The target was a lipocalin-like domain-containing protein from Capnocytophaga canimorsus: MNKLTVFIFVLLLGCQKLPSVQKTDLLGVWQLEAIRVGGKAINLSGKPMDLGNCLSQATLTFKENNVKITAYPTAYDCEDSEVIENELPYEIKKNEIILAGKKVHKIIKGKLVMETQRDGLTYLTIYKKVSS

The starting binder was a nanobody, numbered here sequentially: QVQLVESGGGLVQAGGSLRLSCAASRSTFSFYTMGWYRQAPGKQRELVADISTSGSTNYADSVKGRFTIARDNAKNTAYLQMNSLKPEDTAVYYCNAEYPLLSPAELWGQGTQVTVSS

Computed backbone of the complex, before any changes:
């Protein structure tokens, strides 16, 4: 593997060094952009009232000491969907943003990324910053 | 709008059984990982059991072999069958629903008291 290919793989691996997260880059609103389950993308269509459109409305709003989570659970009827609003403390440790002491996020290529494991499947959620 | 309502708690003699129910008010139930947590006075809330959307179960070591979690998606209800109850199982039991696709999002019930007398 040439040096350029090795460098790219190191940057893409979870053990690579990422720059420290600056609070000023984190503050603001982040909207759900993508979900992968077991490597397969969930279709986040733009149609109102679609299953994917409900998920795509989920946001993380980072404030000075807390993050507000707004989510619309996946439902066949988005118009009548419940709204989940939680407010969690967070902390920044180098390249990690840790919600409620356990849910670790990273900023990778300007996206807020979280990876979890459940039932032998990898869940990957990706948020895009939409306002400061 | 979605609410989790626990029932089935109460007072029982050591060695007895109870069945807890957690009913969801909306049909999104099938998208949730359902869980039972408990909190004894002066202690932290701890996981007792959970059951994934696919039916996979996980149990705390202290309840393995005695407790069984189940779900009925047609009734929007999760169950905790508690057998061979001990005084140490005395706690408020809380139902929890977590959305695996949006992992910071979760719902909690109000809790139901379980008291096991020696």
């Amino acid at each position: 593997m040439n040096k350029l290919t090795v460098f790219i793989f190191v940057l893409l691996l979870g053990c690579q060094k990422l720059p420290s997260v600056q609070k000023t880059d984190l503050l603001g609103v982040w909207q759900l952009e993508a979900i992968r389950v077991g490597g397969k993308a969930i279709n986040l269509s733009g149609k109102p009232m679609d299953l994917g459109n409900c998920l795509s409305q989920a946001t993380l709003t980072f404030k000075e000491n807390n993050v507000k989570i707004t989510a619309y659970p996946t439902a066949y009827d988005c118009e009548d969907s419940e709204v989940i609003e939680n407010e969690l403390p967070y902390e920044i440790k180098k390249n990690e943003i840790i919600l409620a002491g356990k849910k670790v996020h990273k900023i990778i290529k300007g996206k807020l990324v979280m990876e979890t494991q459940r039932d032998g499947l990898t869940y990957l959620t990706i948020y895009k910053k939409v306002s400061s | 709008q979605v609410q989790l309502v626990e029932s089935g708690g109460g007072l029982v003699q050591a060695g007895g059984s109870l069945r807890l129910s957690c009913a969801a008010s909306r049909s999104t139930f099938s998208f949730y990982t359902m869980g039972w947590y408990r909190q004894a006075p002066g202690k932290q809330r701890e996981l007792v059991a959970d059951i994934s959307t696919s039916g996979s179960t996980n149990y705390a070591d202290s309840v393995k072999g005695r407790f069984t979690i189940a779900r009925d998606n047609a009734k929007n209800t999760a169950y905790l069958q508690m057998n061979s109850l001990k005084p140490e199982d005395t706690a408020v039991y809380y139902c929890n629903a977590e959305y695996p696709l949006l992992s910071p999002a979760e719902l909690w019930g109000q809790g139901t008291q379980v008291t096991v007398s020696s």

The site lay mostly on the target's strands. The nanobody's CDR3 covered a hydrophobic surface that included target L55, I69, P73 and I84. Around it, CDR1 met the target's acidic D80 and E82, CDR2 met R118 and D119, and binder E98 paired with target K103.

All structures and outcomes were computed rather than measured, with each change judged by a structure prediction model's score for the interface.

## Variant 1: L102I and S103P

In CDR3, L102 rested against target L55 and A58, while S103 only grazed K103 and M114. Replacing both brought a predicted gain, and the pair was kept. I102 reached target L32 and L55, and P103 lay against M114, T116 and T125, with a backbone hydrogen bond to K103. Proline probably added nonpolar surface while stiffening the loop.

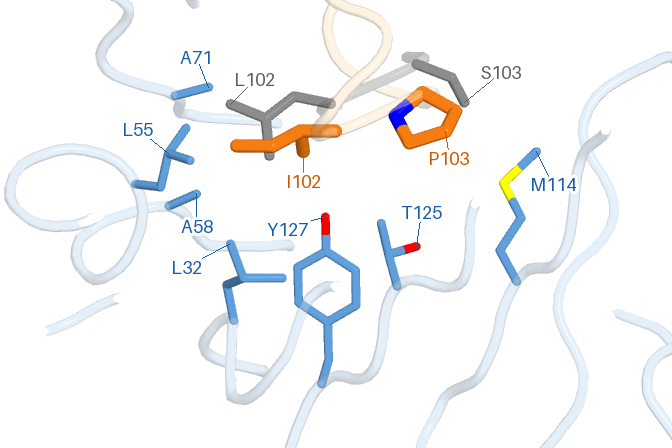
L102I and S103P near target L32, L55 and M114, with old side chains gray, new ones orange and target residues blue. Each close-up shows one of several predicted models, with close polar atoms joined by dashes; the text counts only contacts that most of the models share.

## Variant 2: S54F and I102L

Binder S54, in CDR2, hydrogen-bonded to target D119, and I102 contacted L32 and L55. The variant was predicted to bind far worse than the best design so far. It could not be placed reliably, so no contacts showed whether the phenyl ring or the restored leucine was responsible.

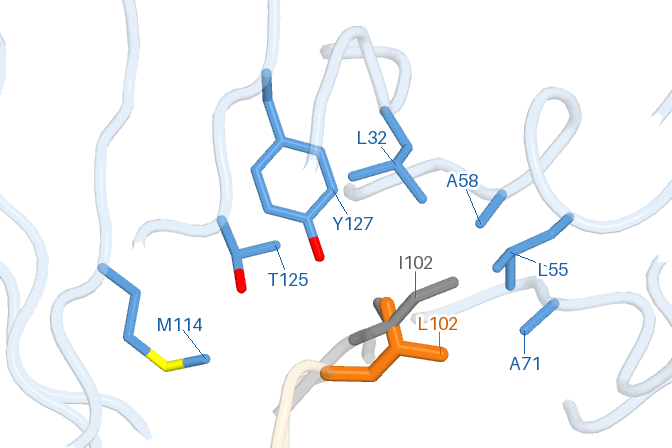
I102L among target L32, L55, A58 and A71.

## Variant 3: P100V

P100 in CDR3 made only glancing contact with target Y123. Valine was predicted to be advantageous and was carried forward. It merely brushed target R118 and Y123, but R118 switched its salt bridge from binder D50 to E98. Releasing proline's backbone constraint may have let the loop settle differently.

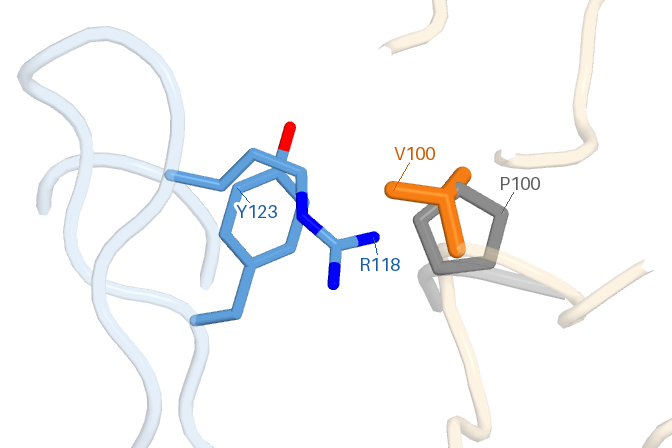
P100V beside target R118 and Y123.

## Variant 4: T33P and Y99F

T33 in CDR1 hydrogen-bonded to target R118. Y99 in CDR3 lay against target L55, P73 and I84 and bonded to the P73 backbone. The result was a large predicted loss, with no dependable pose. Both substitutions removed a hydroxyl, but proline may also have distorted the end of CDR1.

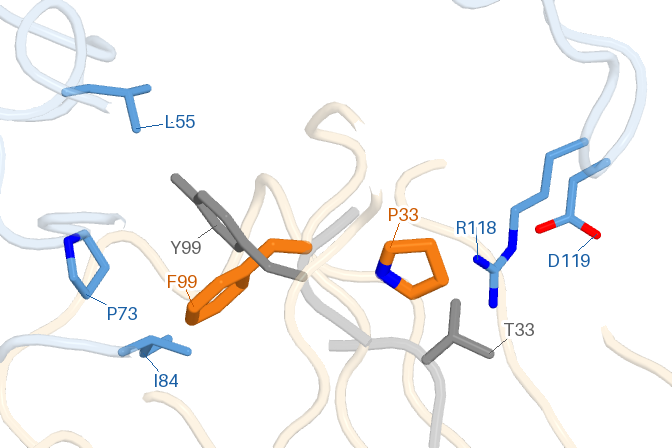
Y99F and T33P with target L55, P73, I84 and R118.

## Variant 5: T28K and V100T

Binder T28 touched target T74 and hydrogen-bonded to E82, while V100 skimmed R118 and Y123. This variant was far inferior by the score. The nanobody shifted: K28 kept target T74 but not the E82 bond, and the T100 backbone bonded to R118. New framework contacts apparently could not repay the hydrogen bonds lost to target D80, E82 and D119.

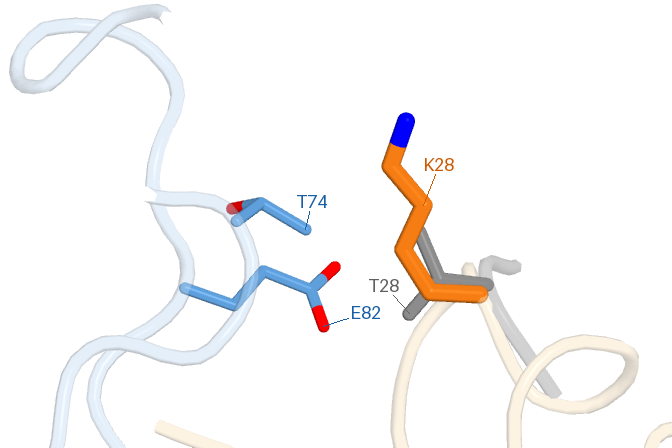
T28K near target T74 and E82, with the two binders superposed.

## Variant 6: A105H and E106Q

Late in CDR3, A105 sat against target I84 and E106 formed a salt bridge with K103. The substitutions were predicted to be severely damaging. No trustworthy pose emerged, though crowding by histidine and removal of the charge were both plausible causes.

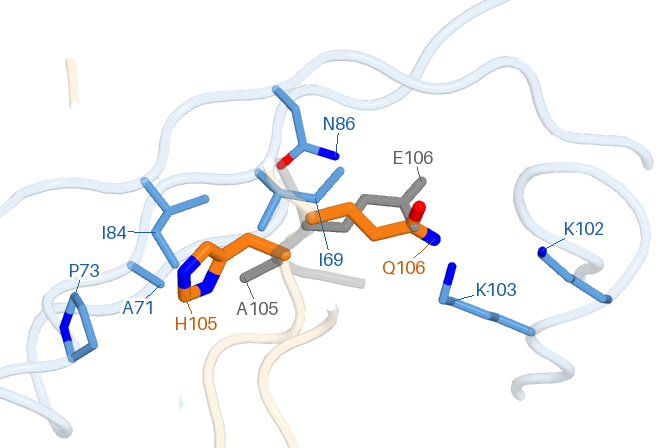
A105H and E106Q, laid onto the earlier pose, near target I84 and K103.

## Variant 7: P103S

Binder P103, which leaned on target K103 and M114, reverted to serine. The variant was predicted to bind much more weakly. Serine scarcely reached either residue, and neighboring binder P104 lost target M114 while gaining L88. This single substitution isolated the proline's value, which probably came from both packing and loop shape.

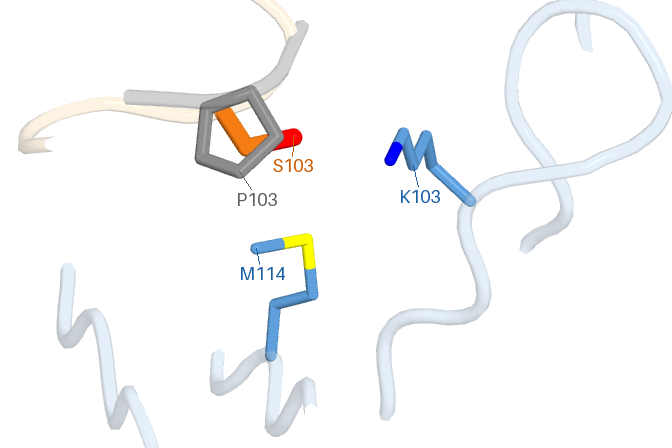
P103S beside target K103 and M114.

## Variant 8: S54R and L107N

Binder S54 bonded to target D119, and L107 covered I84. The pair was predicted to be tolerated, with essentially no change, and was not adopted. R54 lay against target D119, while N107 largely withdrew from I84. New backbone hydrogen bonds to target V83 and R118 may have offset the lost packing.

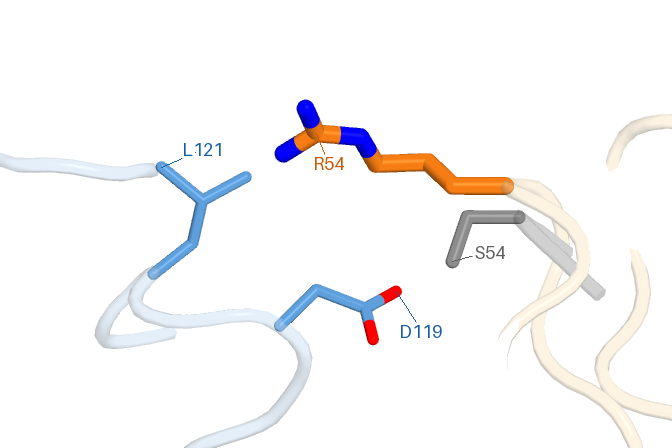
S54R near target D119 and L121.

## Variant 9: R26M and I102T

R26 in CDR1 paired with target E82 and bonded to the D80 backbone. Binder I102 sat loosely among target L32, L55, A58, A71 and Y127. A predicted loss followed. M26 hardly touched target E82, and T102 lost L55. A hydroxyl probably suited that greasy pocket poorly, although its effect was not separated from the arginine's removal.

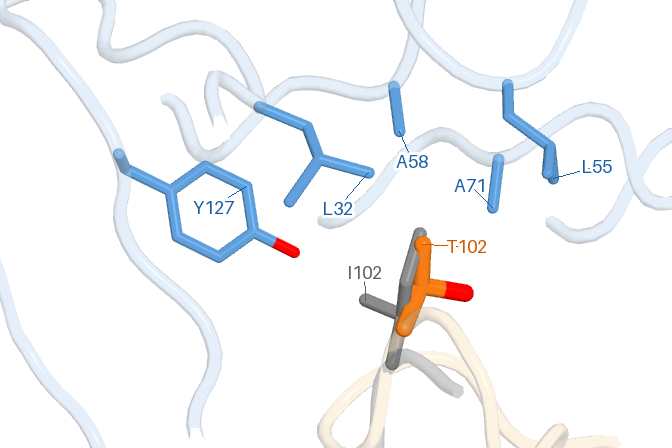
I102T among target L32, L55, A58, A71 and Y127.

## Variant 10: Y99D and L107P

Binder Y99 spanned target L55, P73 and I84, and L107 also met I84. The variant was predicted to bind far worse, and its placement was uncertain. Burying a carboxylate on this nonpolar patch would be costly, and proline may have disturbed the base of CDR3.

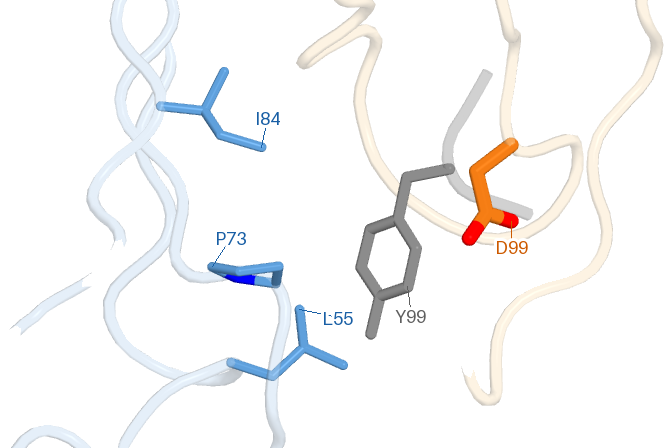
Y99D with target L55, P73 and I84.

## Variant 11: P103I and A105G

Binder P103 contacted target K103 and M114, and A105 contacted I84. Changing them produced a large predicted loss and left no reliable pose. Both substitutions gave the backbone more freedom, so CDR3 may no longer have held its shape.

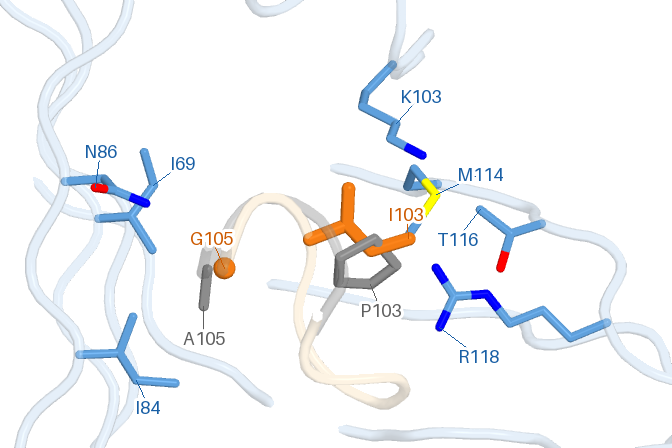
P103I and A105G near target I84, K103 and M114.

## Variant 12: Y99I and L107A

Binder Y99 and L107 shared target I84, with the tyrosine also covering L55 and P73. By the score, the variant was markedly inferior. I99 touched target A71, P73 and I84 but no longer L55, and A107 barely reached I84. The smaller side chains probably left this patch underfilled.

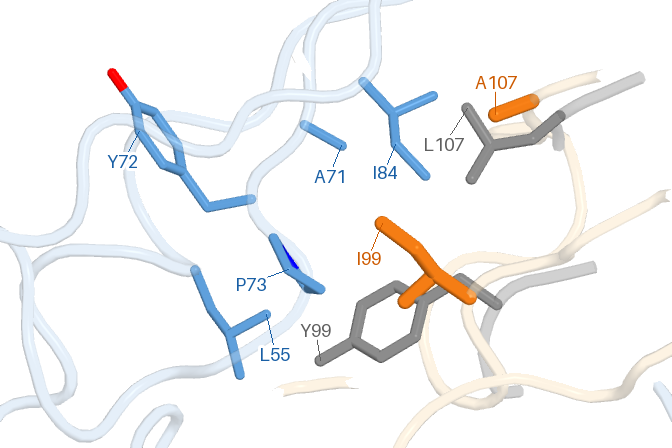
Y99I and L107A with target L55, A71, P73 and I84.

## Variant 13: R26I and Y99F

Binder R26 engaged target D80 and E82, while Y99 hydrogen-bonded to the P73 backbone. The variant was predicted to bind more tightly and became the best design so far. I26 only grazed target E82, whereas F99 kept the ring's contacts with L55, P73 and I84. Binder Y32, I102 and P104 gained packing on target P73, L55 and L88, respectively. The lost polar contacts thus seemed dispensable, pointing to T33P and I102T as the likelier liabilities in variants 4 and 9.

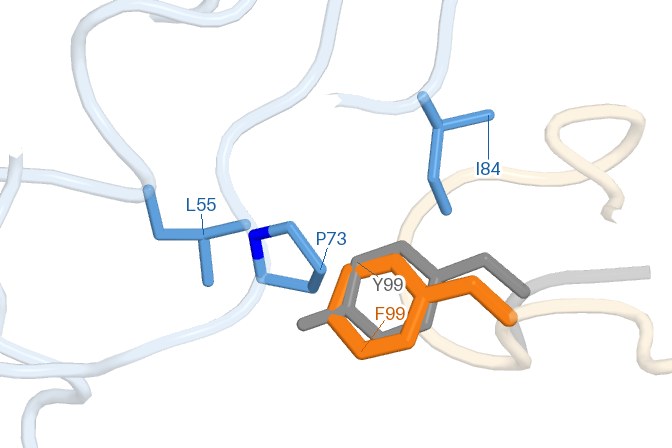
Y99F against target L55, P73 and I84.

## Variant 14: F99Y and A105T

Binder F99 lay across target L55, P73 and I84, and A105 abutted I84. The pair was predicted to be strongly damaging. Y99 regained its bond to target P73 but left I84, which T105 still touched, and binder T28 and Y32 lost contacts with P73. Since tyrosine had served in earlier designs, the branched threonine was the likelier cause.

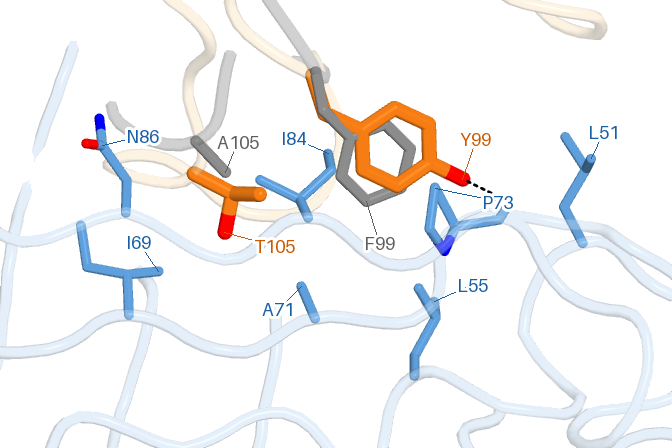
F99Y and A105T near target L55, I69, P73 and I84.

## Variant 15: S56D and A105G

S56 in CDR2 lightly touched target D119, and binder A105 rested on target I84. Much weaker binding was predicted, without a credible pose. Aspartate may have been repelled by target D119, while glycine removed a packing methyl group and probably loosened the loop.

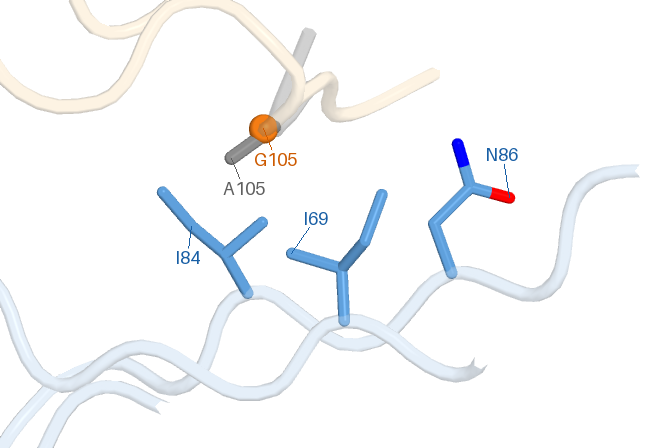
A105G beside target I69, I84 and N86.

## Variant 16: S54H and L107V

Binder S54 still hydrogen-bonded to target D119, and L107 still met I84. This variant was predicted to bind better, and both substitutions were kept. H54 brushed target D119 and L121, V107 retained I84, and binder S56 gained hydrogen bonds to target R118. Those bonds may have helped, but some CDR3 packing was lost, so the contacts gave no clear explanation.

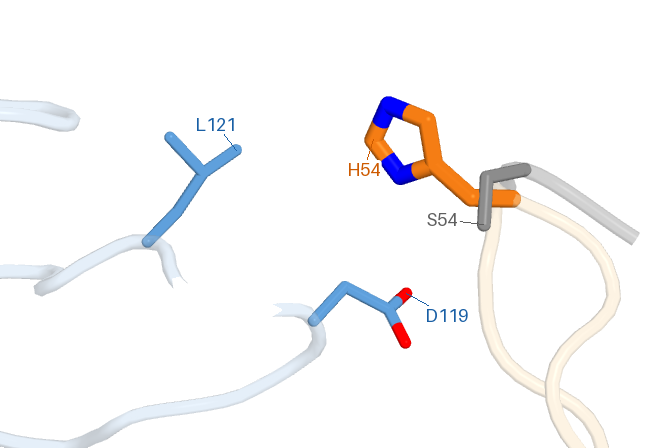
S54H near target D119 and L121.

## The final design

Variant 16 was the best overall, carrying R26I, S54H, Y99F, P100V, L102I, S103P and L107V. It was predicted to bind far better than the starting nanobody, with a confidently modelled interface: QVQLVESGGGLVQAGGSLRLSCAASISTFSFYTMGWYRQAPGKQRELVADISTHGSTNYADSVKGRFTIARDNAKNTAYLQMNSLKPEDTAVYYCNAEFVLIPPAEVWGQGTQVTVSS

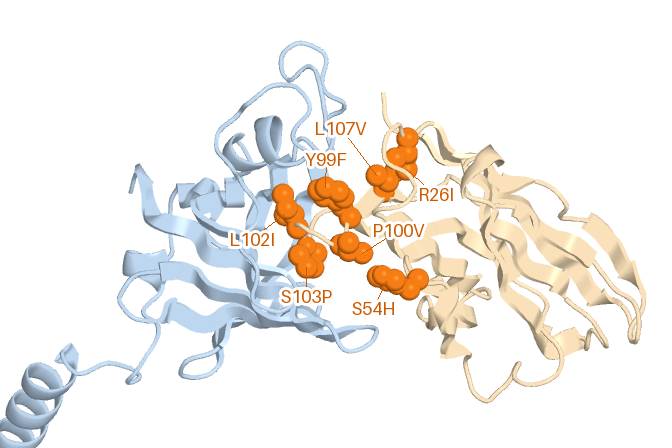
The final complex, with the target pale blue, the binder pale orange and side chains that differ from the start as orange spheres.

The predictions favored a hydrophobic, well-shaped CDR3. That meant an aromatic ring at binder position 99 against target L55 and P73, valine at 100 near Y123, isoleucine at 102 toward L32, and proline at 103 on M114. Binder P104, never varied, covered target I69, L99 and M114. Target I84 was best served by alanine at binder position 105 and a medium aliphatic residue at 107, although asparagine there was tolerated in one pairing.

Around this core, the favored design kept polar partners: binder S27 for target E82, D50 and S56 for R118, S52 for D119, and E98 for K103. Binder position 26 did not need its charge, nor 54 its hydrogen bond.

The clearest thing to avoid was replacing binder P103. On the weaker evidence of paired substitutions, the predictions also disfavored a nonaromatic residue at binder position 99, a polar one at 102, anything larger or smaller than alanine at 105, proline at 33, and an acid facing target D119.